User: The target is a T6SS transcription factor RovC-like DNA binding domain-containing protein from Hyphomicrobiales, possibly just one domain of it, and the binder is a nanobody.

Target sequence: MNGSTGTDGTQSSTLRDEVPWSESLTSYDRQHFKIYLRILDACADNASEEEMAHRILGIDPSIEPVRAKKALRSHIDRANWMVTTGYKELFAG

Starting nanobody: QLQLVESGGGLVQAGGSLRLSCTASGSSLLMGWFRQGPGKEREFVAVIFILGGRTYYVDSVKGRFTISRDNAKNTLYLQMNSLKSEDTAVYYCAAESPDSVEYAYWGKGTRVTVSS

Here is the predicted structure of the unmutated complex.
């Protein structure tokens, strides 16, 4: 048995399957900014979605293909927003 | 405690060029340049994302300014070409923490004056 159903909801610092979405930066964004950059870099290198989900998000697509695809799409969407729009809030002060 | 030290500012004629440098005491996830003109608010100029090297610029400097980074030296550059009097400002280097983007660090700035 691979851990409990509520594991991904325990802490803001852990990876979530679905990125919390807001029009402003979230704590999740601030804590996982490096994940967004790794995903975008892998996309630019034409890495497969299965490879990205496995190596970056830690979700094995051969075991959890639907979860892997959903989690990766959620993080890709947020990463794109972050590098085009959200990053401007990082230097606001 | 990330420390940032800018250099390369000075007086230059309109149409001229300058290269600003910013040396960081450690690594970061993103670095950028901001500027504050006389009587104006500090404004974004350019940013570089350290992983992947993606860059973004404010529209008024696109095609004239180039941000780059030497990862081995922890040094950020801003090449400024075709300078205009409206580029006159104190230019600040900024960086985010190396593990997450929860805290921004700022340099003391370097002054650029463009004479007409």
């Amino acid at each position: 048995m691979n851990g409990s159903t509520g594991t991904d909801g325990t802490q803001s610092s852990t990876l979530r399957d679905e990125v919390p979405w807001s029009e402003s930066l979230t704590s999740y964004d601030r804590q996982h900014f490096k994940i967004y950059l790794r995903i975008l870099d892998a996309c630019a290198d034409n890495a497969s979605e299965e490879e990205m989900a496995h190596r970056i998000l830690g979700i094995d697509p051969s075991i959890e293909p639907v979860r892997a695809k959903k989690a990766l799409r959620s993080h890709i969407d947020r990463a794109n927003w972050m590098v085009t729009t959200g990053y401007k809030e990082l230097f606001a002060g | 405690q990330l420390q940032l030290v800018e250099s390369g500012g000075g007086l230059v004629q309109a149409g001229g060029s300058l290269r600003l440098s910013c040396t960081a005491s450690g690594s970061s996830l993103l670095m950028g340049w901001f500027r504050q003109g006389p009587g104006k608010e500090r404004e974004f100029v350019a940013v570089i994302f350290i992983l992947g090297g993606r860059t973004y610029y404010v529209d008024s400097v696109k095609g004239r300014f180039t941000i780059s980074r030497d990862n081995a030296k922890n040094t950020l550059y801003l090449q400024m070409n075709s300078l205009k009097s409206e580029d006159t400002a104190v230019y600040y280097c900024a960086a985010e923490s190396p593990d997450s983007v929860e805290y921004a660090y700022w340099g003391k700035g370097t002054r650029v004056t463009v004479s007409s």

What is the binding site like?

Advisor: It is a helical surface where the target's Phe33, Leu37, Val83, Tyr87, Leu90 and Phe91 offer hydrophobic packing alongside charged Arg30 and Lys34. All structures and binding outcomes here are computed, not measured. Numbering runs sequentially along each chain, without an antibody scheme.

User: What does Val47 to Phe do in the nanobody?

Advisor: Computed binding goes down. Val47 rests against the target's Tyr87, and the mutant has no reliable placement. A large ring may not fit there. The starting design remains the current lead.

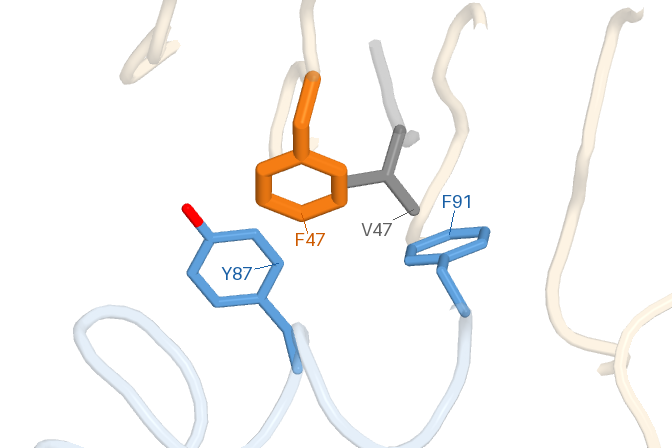
Val47 to Phe near the target's Tyr87 and Phe91, with the old side chain gray, the new one orange and target residues blue. Each close-up shows one of several predicted models, with close polar atoms joined by dashes; a bond that most other predictions lack is treated as absent in the text.

User: And Leu29 to Ala with Ser100 to Trp?

Advisor: This mutant is a poorer predicted binder. Leu29 lies against the target's Phe33 and Lys34, while Ser100 grazes its Arg30 and Gln31. The new pose is uncertain, so lost packing and added bulk are both possible causes.

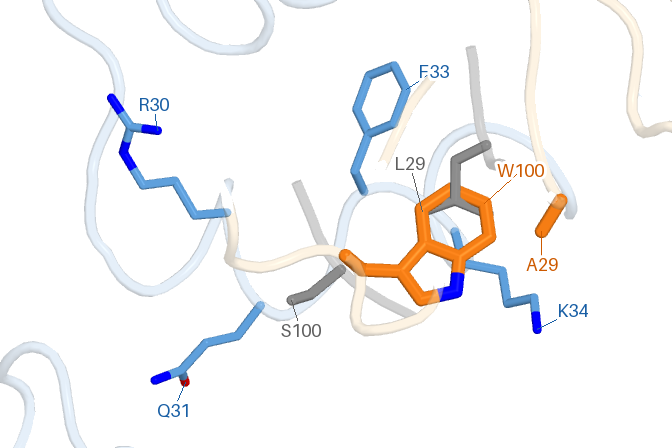
Leu29 to Ala and Ser100 to Trp beside the target's Arg30, Gln31, Phe33 and Lys34.

User: What about Leu29 to Ile alone?

Advisor: Computed binding falls, and no dependable pose emerges. Isoleucine branches nearer the backbone than leucine, which may spoil the fit against the target's Phe33 and Lys34.

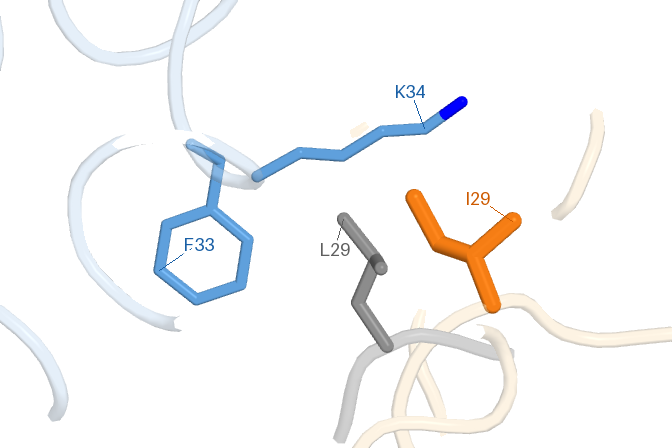
Leu29 to Ile beside the target's Phe33 and Lys34.

User: How does Gly52 to Leu fare?

Advisor: It gives a better predicted binder, which becomes the current lead. Glycine hardly reaches the target's Asp41, whereas leucine packs against that residue and the target's Leu37 and Leu40. Covering this largely hydrophobic patch probably outweighs a lost contact between the binder's Phe44 and the target's Tyr87.

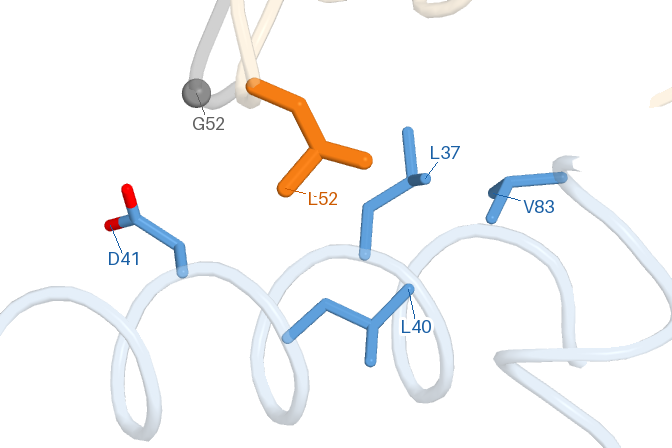
Gly52 to Leu among the target's Leu37, Leu40, Asp41 and Val83.

User: What about Tyr56 to Leu with Ala95 to Phe?

Advisor: Computed binding is about the same, so neither edit is kept. Tyr56 hydrogen-bonds to the backbone of the target's Val83 and packs against its Val83 and Tyr87; leucine retains only the Tyr87 contact. Either residue at 95 just brushes the target's Phe91. The tyrosine's hydrogen bond may be dispensable.

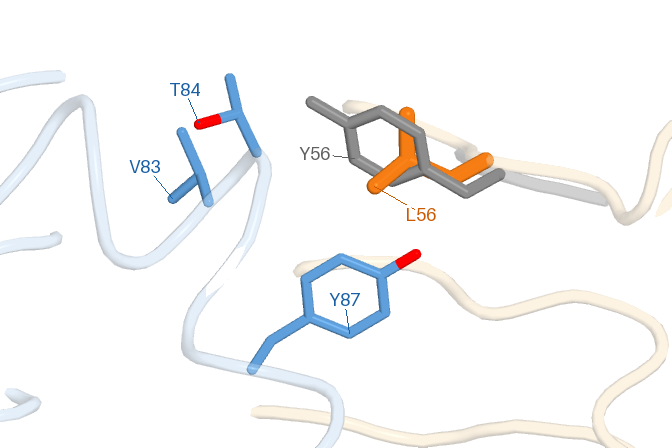
Tyr56 to Leu near the target's Val83, Thr84 and Tyr87.

User: And Tyr56 to Trp with Glu102 to Tyr?

Advisor: Computed binding drops sharply, and the mutant cannot be placed with confidence. Glu102 only skims the target's Arg30 and Gln31, while Tyr56 sits against its Val83 and Tyr87. Crowding by tryptophan is plausible, but either edit could be responsible.

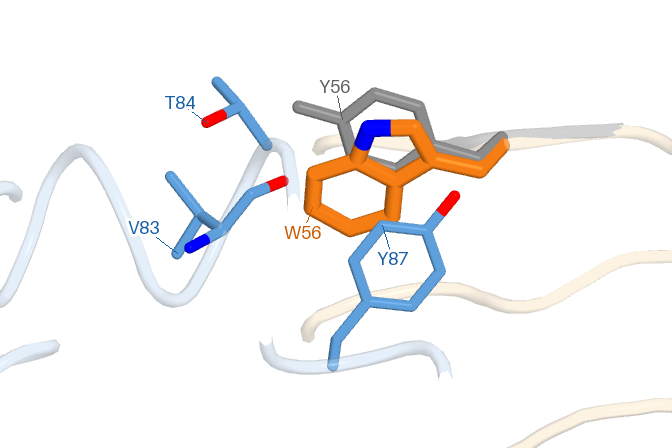
Tyr56 to Trp, overlaid on the current lead's pose, near the target's Val83, Thr84 and Tyr87.

User: What happens with Phe49 to Thr and Ser100 to Thr?

Advisor: The result is a far poorer predicted binder, with no trustworthy pose. In the current lead, Phe49 spans the target's Phe33, Val83 and Tyr87, and Ser100 meets its Gln31. Small, polar threonine probably cannot replace that ring, though the edits are not separated.

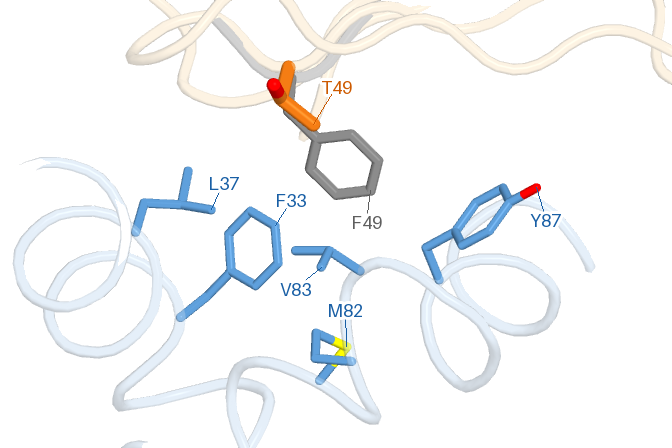
Phe49 to Thr, overlaid on the current lead's pose, among the target's Phe33, Leu37, Val83 and Tyr87.

User: How about Leu29 to Tyr with Tyr56 to Val?

Advisor: Computed binding goes up, making this the current lead. Tyr29 keeps leucine's contacts with the target's Phe33, Lys34 and Leu37 and adds a hydrogen bond to Lys34. Val56 only grazes the target's Tyr87, but the binder's Arg54 takes over the hydrogen bond to the target's Val83 backbone, perhaps because valine leaves room. Elsewhere, the binder's Leu30 gains contact with that Tyr87, while its Val101 loses some packing and a backbone hydrogen bond.

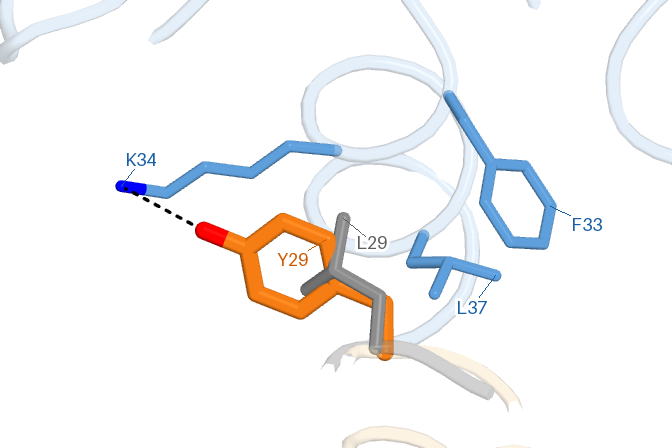
Leu29 to Tyr beside the target's Phe33, Lys34 and Leu37.

User: What does Val56 to Tyr do by itself?

Advisor: It makes a much poorer predicted binder. Tyrosine regains its packing on the target's Val83 and Tyr87 and its bond to the Val83 backbone, but the binder's Arg54 loses its own bond there. Valine is therefore favored in this background, possibly because tyrosine and arginine compete for one spot.

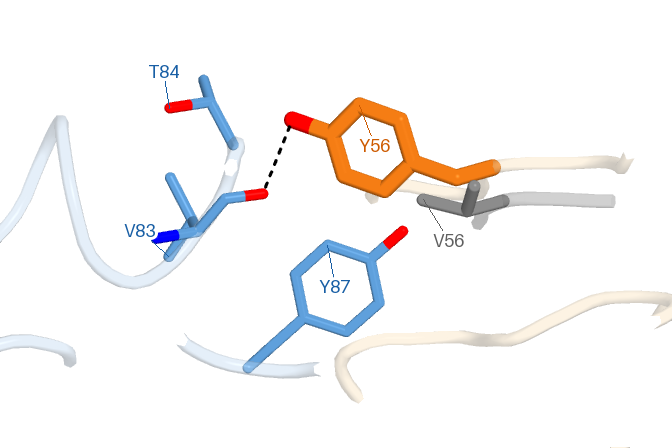
Val56 to Tyr near the target's Val83, Thr84 and Tyr87.

User: And Val47 to Trp with Phe49 to Met?

Advisor: Computed binding falls steeply, leaving the pose unresolved. Val47 contacts the target's Tyr87 and Phe91, and Phe49 its Phe33, Val83 and Tyr87. Enlarging one side chain while removing the other's ring may disrupt this aromatic cluster.

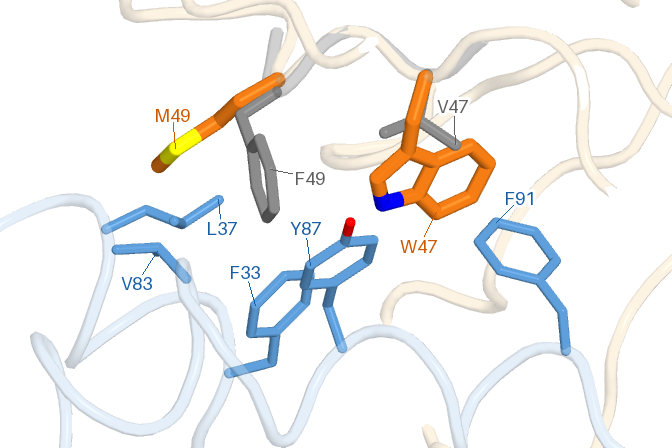
Val47 to Trp and Phe49 to Met, overlaid on the current lead's pose, among the target's Phe33, Val83, Tyr87 and Phe91.

User: What about Val56 to Tyr together with Pro98 to Gln?

Advisor: This is a far poorer predicted binder. Tyr56 leans on the target's Val83, and the binder's Arg54 again loses its hydrogen bond. Neither residue at 98 contacts the target consistently, and the result resembles that of the tyrosine edit alone.

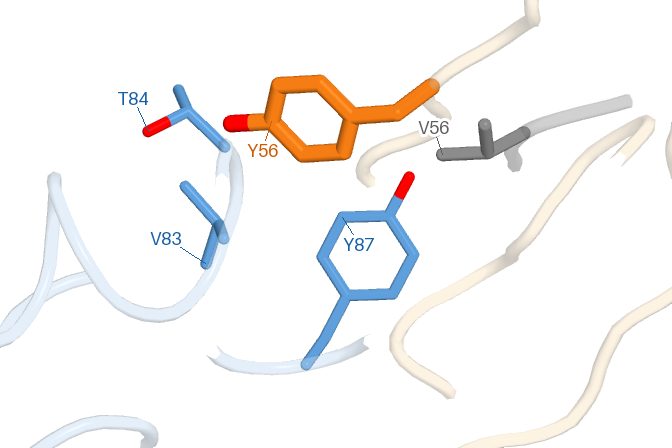
Val56 to Tyr beside the target's Val83, Thr84 and Tyr87.

User: How do Leu52 to Phe and Pro98 to Glu fare?

Advisor: Computed binding goes down a long way. Phenylalanine meets the target's Leu37, Leu40 and Asp41 just as leucine does, and position 98 still has no steady partner. The binder's Phe44 and Val101 gain packing, but its Arg54 bond disappears. That loss may matter, since contacts at the edited positions do not explain the drop.

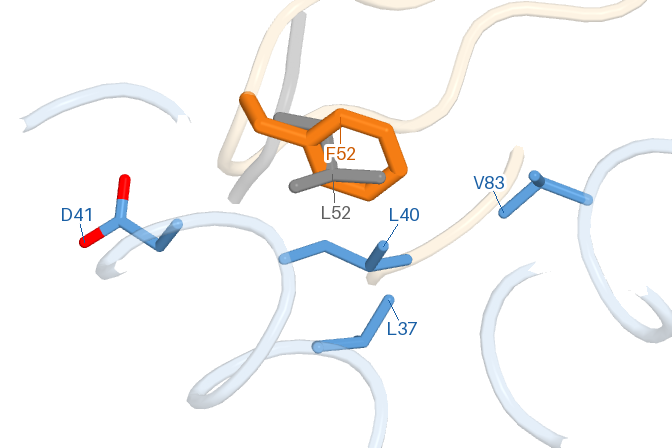
Leu52 to Phe among the target's Leu37, Leu40, Asp41 and Val83.

User: What does Glu96 to Ile do?

Advisor: Computed binding rises, and the mutant becomes the current lead. Glutamate packs against the target's Leu90, while isoleucine reaches its Phe91 too. A nonpolar side chain probably suits this patch because burying a charge is costly. The gain comes even though the binder's Leu30 and Phe49 lose contact with the target's Phe33.

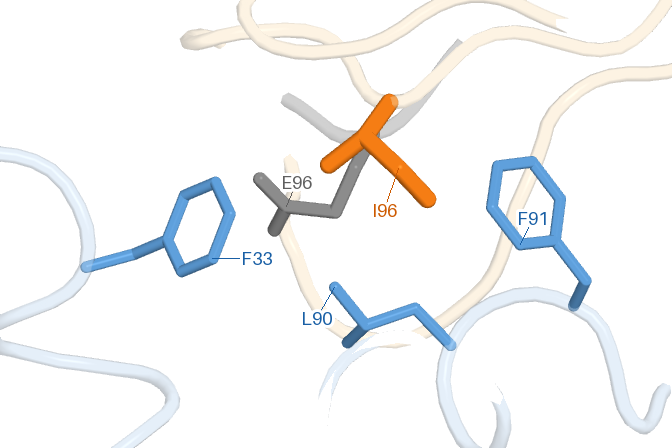
Glu96 to Ile near the target's Phe33, Leu90 and Phe91.

User: And Tyr29 to Leu with Tyr103 to Lys?

Advisor: The pair makes a better predicted binder, now the current lead. Leu29 covers the target's Phe33, Lys34 and Leu37 like Tyr29, which by this stage shows no hydrogen bond. Either residue at 103 only skims the target. Elsewhere, the binder's Phe49 and Ile96 pick up the target's Phe33, and Leu51 picks up its Arg38. That suggests closer seating, though neither edit can be credited alone.

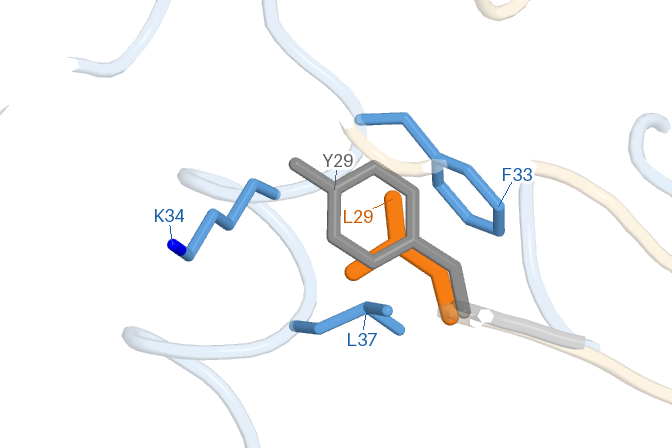
Tyr29 to Leu beside the target's Phe33, Lys34 and Leu37.

User: What about Leu51 to Phe with Val56 to Phe?

Advisor: Computed binding goes down. Leu51 lies against the target's Leu37, Arg38 and Asp41, whereas phenylalanine merely brushes Asp41. Phe56 gains packing on the target's Val83 and Thr84, and the binder's Pro98 backbone bonds to the target's Lys34. These gains apparently fail to compensate, as the binder also loses its Arg54 bond and some packing by Leu29 and Leu52.

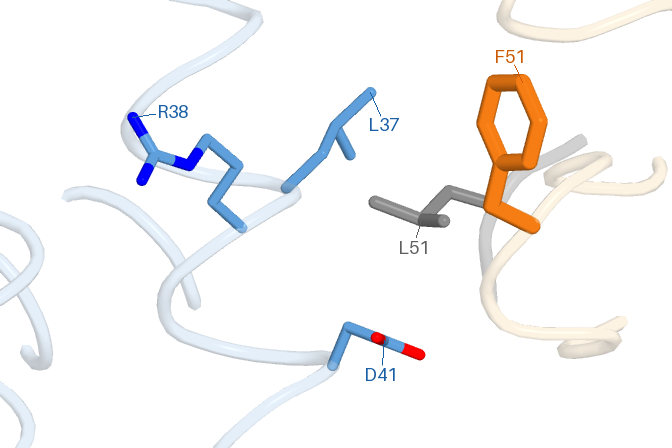
Leu51 to Phe near the target's Leu37, Arg38 and Asp41.

User: What happens with Leu52 to Gly?

Advisor: The mutant is a much poorer predicted binder. Packing from this position on the target's Leu37, Leu40 and Asp41 vanishes, as does the binder's Arg54 bond. A new salt bridge from the binder's Glu102 to the target's Arg30 does not rescue it. Leucine may both cover the patch and steady its own loop.

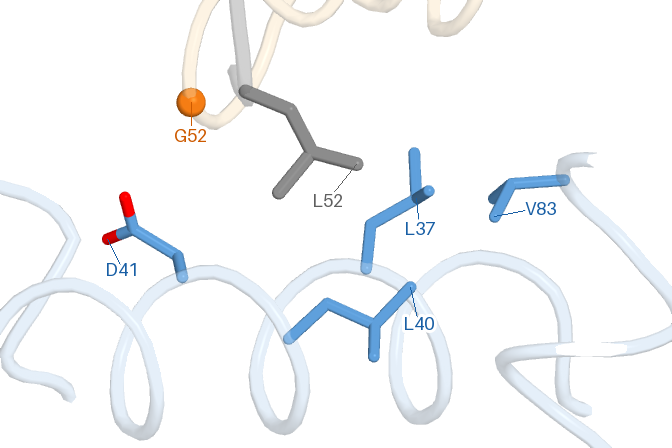
Leu52 to Gly among the target's Leu37, Leu40, Asp41 and Val83.

User: And Leu51 to His with Leu52 to Ile?

Advisor: Computed binding declines. His51 gives up leucine's packing and scarcely reaches the target's Asp41, while Ile52 keeps the target's Leu40 and Asp41. Both positions lose the target's Leu37, a plausible cause, and the binder's Ile96 slips off the target's Phe33.

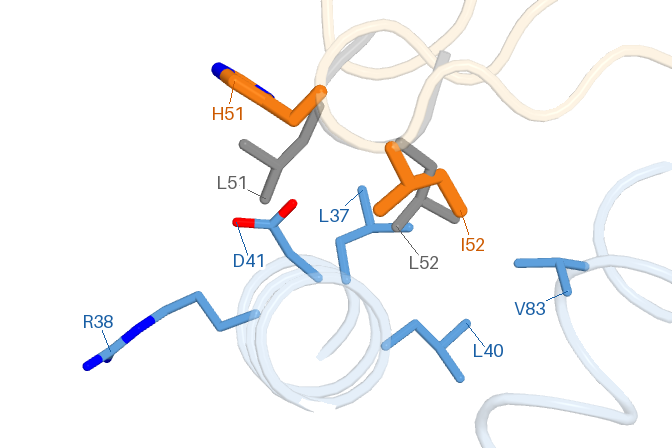
Leu51 to His and Leu52 to Ile near the target's Leu37, Arg38, Leu40 and Asp41.

User: Which design is best overall?

Advisor: The one carrying Gly52 to Leu, Tyr56 to Val, Glu96 to Ile and Tyr103 to Lys, with Leu29 as at the start. It is a far better predicted binder than the starting nanobody, and its interface is modelled with confidence.

Final sequence: QLQLVESGGGLVQAGGSLRLSCTASGSSLLMGWFRQGPGKEREFVAVIFILLGRTVYVDSVKGRFTISRDNAKNTLYLQMNSLKSEDTAVYYCAAISPDSVEKAYWGKGTRVTVSS

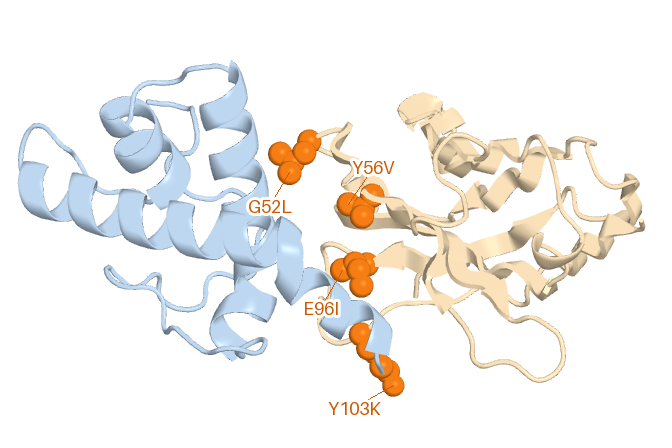
The whole final complex, target pale blue and binder pale orange, with side chains that differ from the start as orange spheres.

User: What does this target want from a binder?

Advisor: The predictions favor well-fitted hydrophobic side chains across its helices. The binder's Leu29, Leu51 and Leu52 share the target's Leu37, with the clearest evidence for Leu52. The binder's Leu30, Val47, Phe49 and Ile96 cover the target's aromatic Phe33, Tyr87 and Phe91, apparently calling for a small side chain at 47, a ring at 49 and a nonpolar one at 96. The binder's Phe34, Ala94, Ala104 and Trp106 also surround that Phe91, and the backbone at its Val101 and Glu102 bonds to the target's Arg30, though no edit isolates these contacts.

At binder position 56, the predictions favor compact valine, probably because it lets Arg54 reach the target's Val83 backbone. Once that bond is present, they argue against aromatic residues at 56. They also disfavor bulk at 47, isoleucine at 29 and glycine at 52, and, on the weaker evidence of paired edits, replacing Phe49 or Leu51.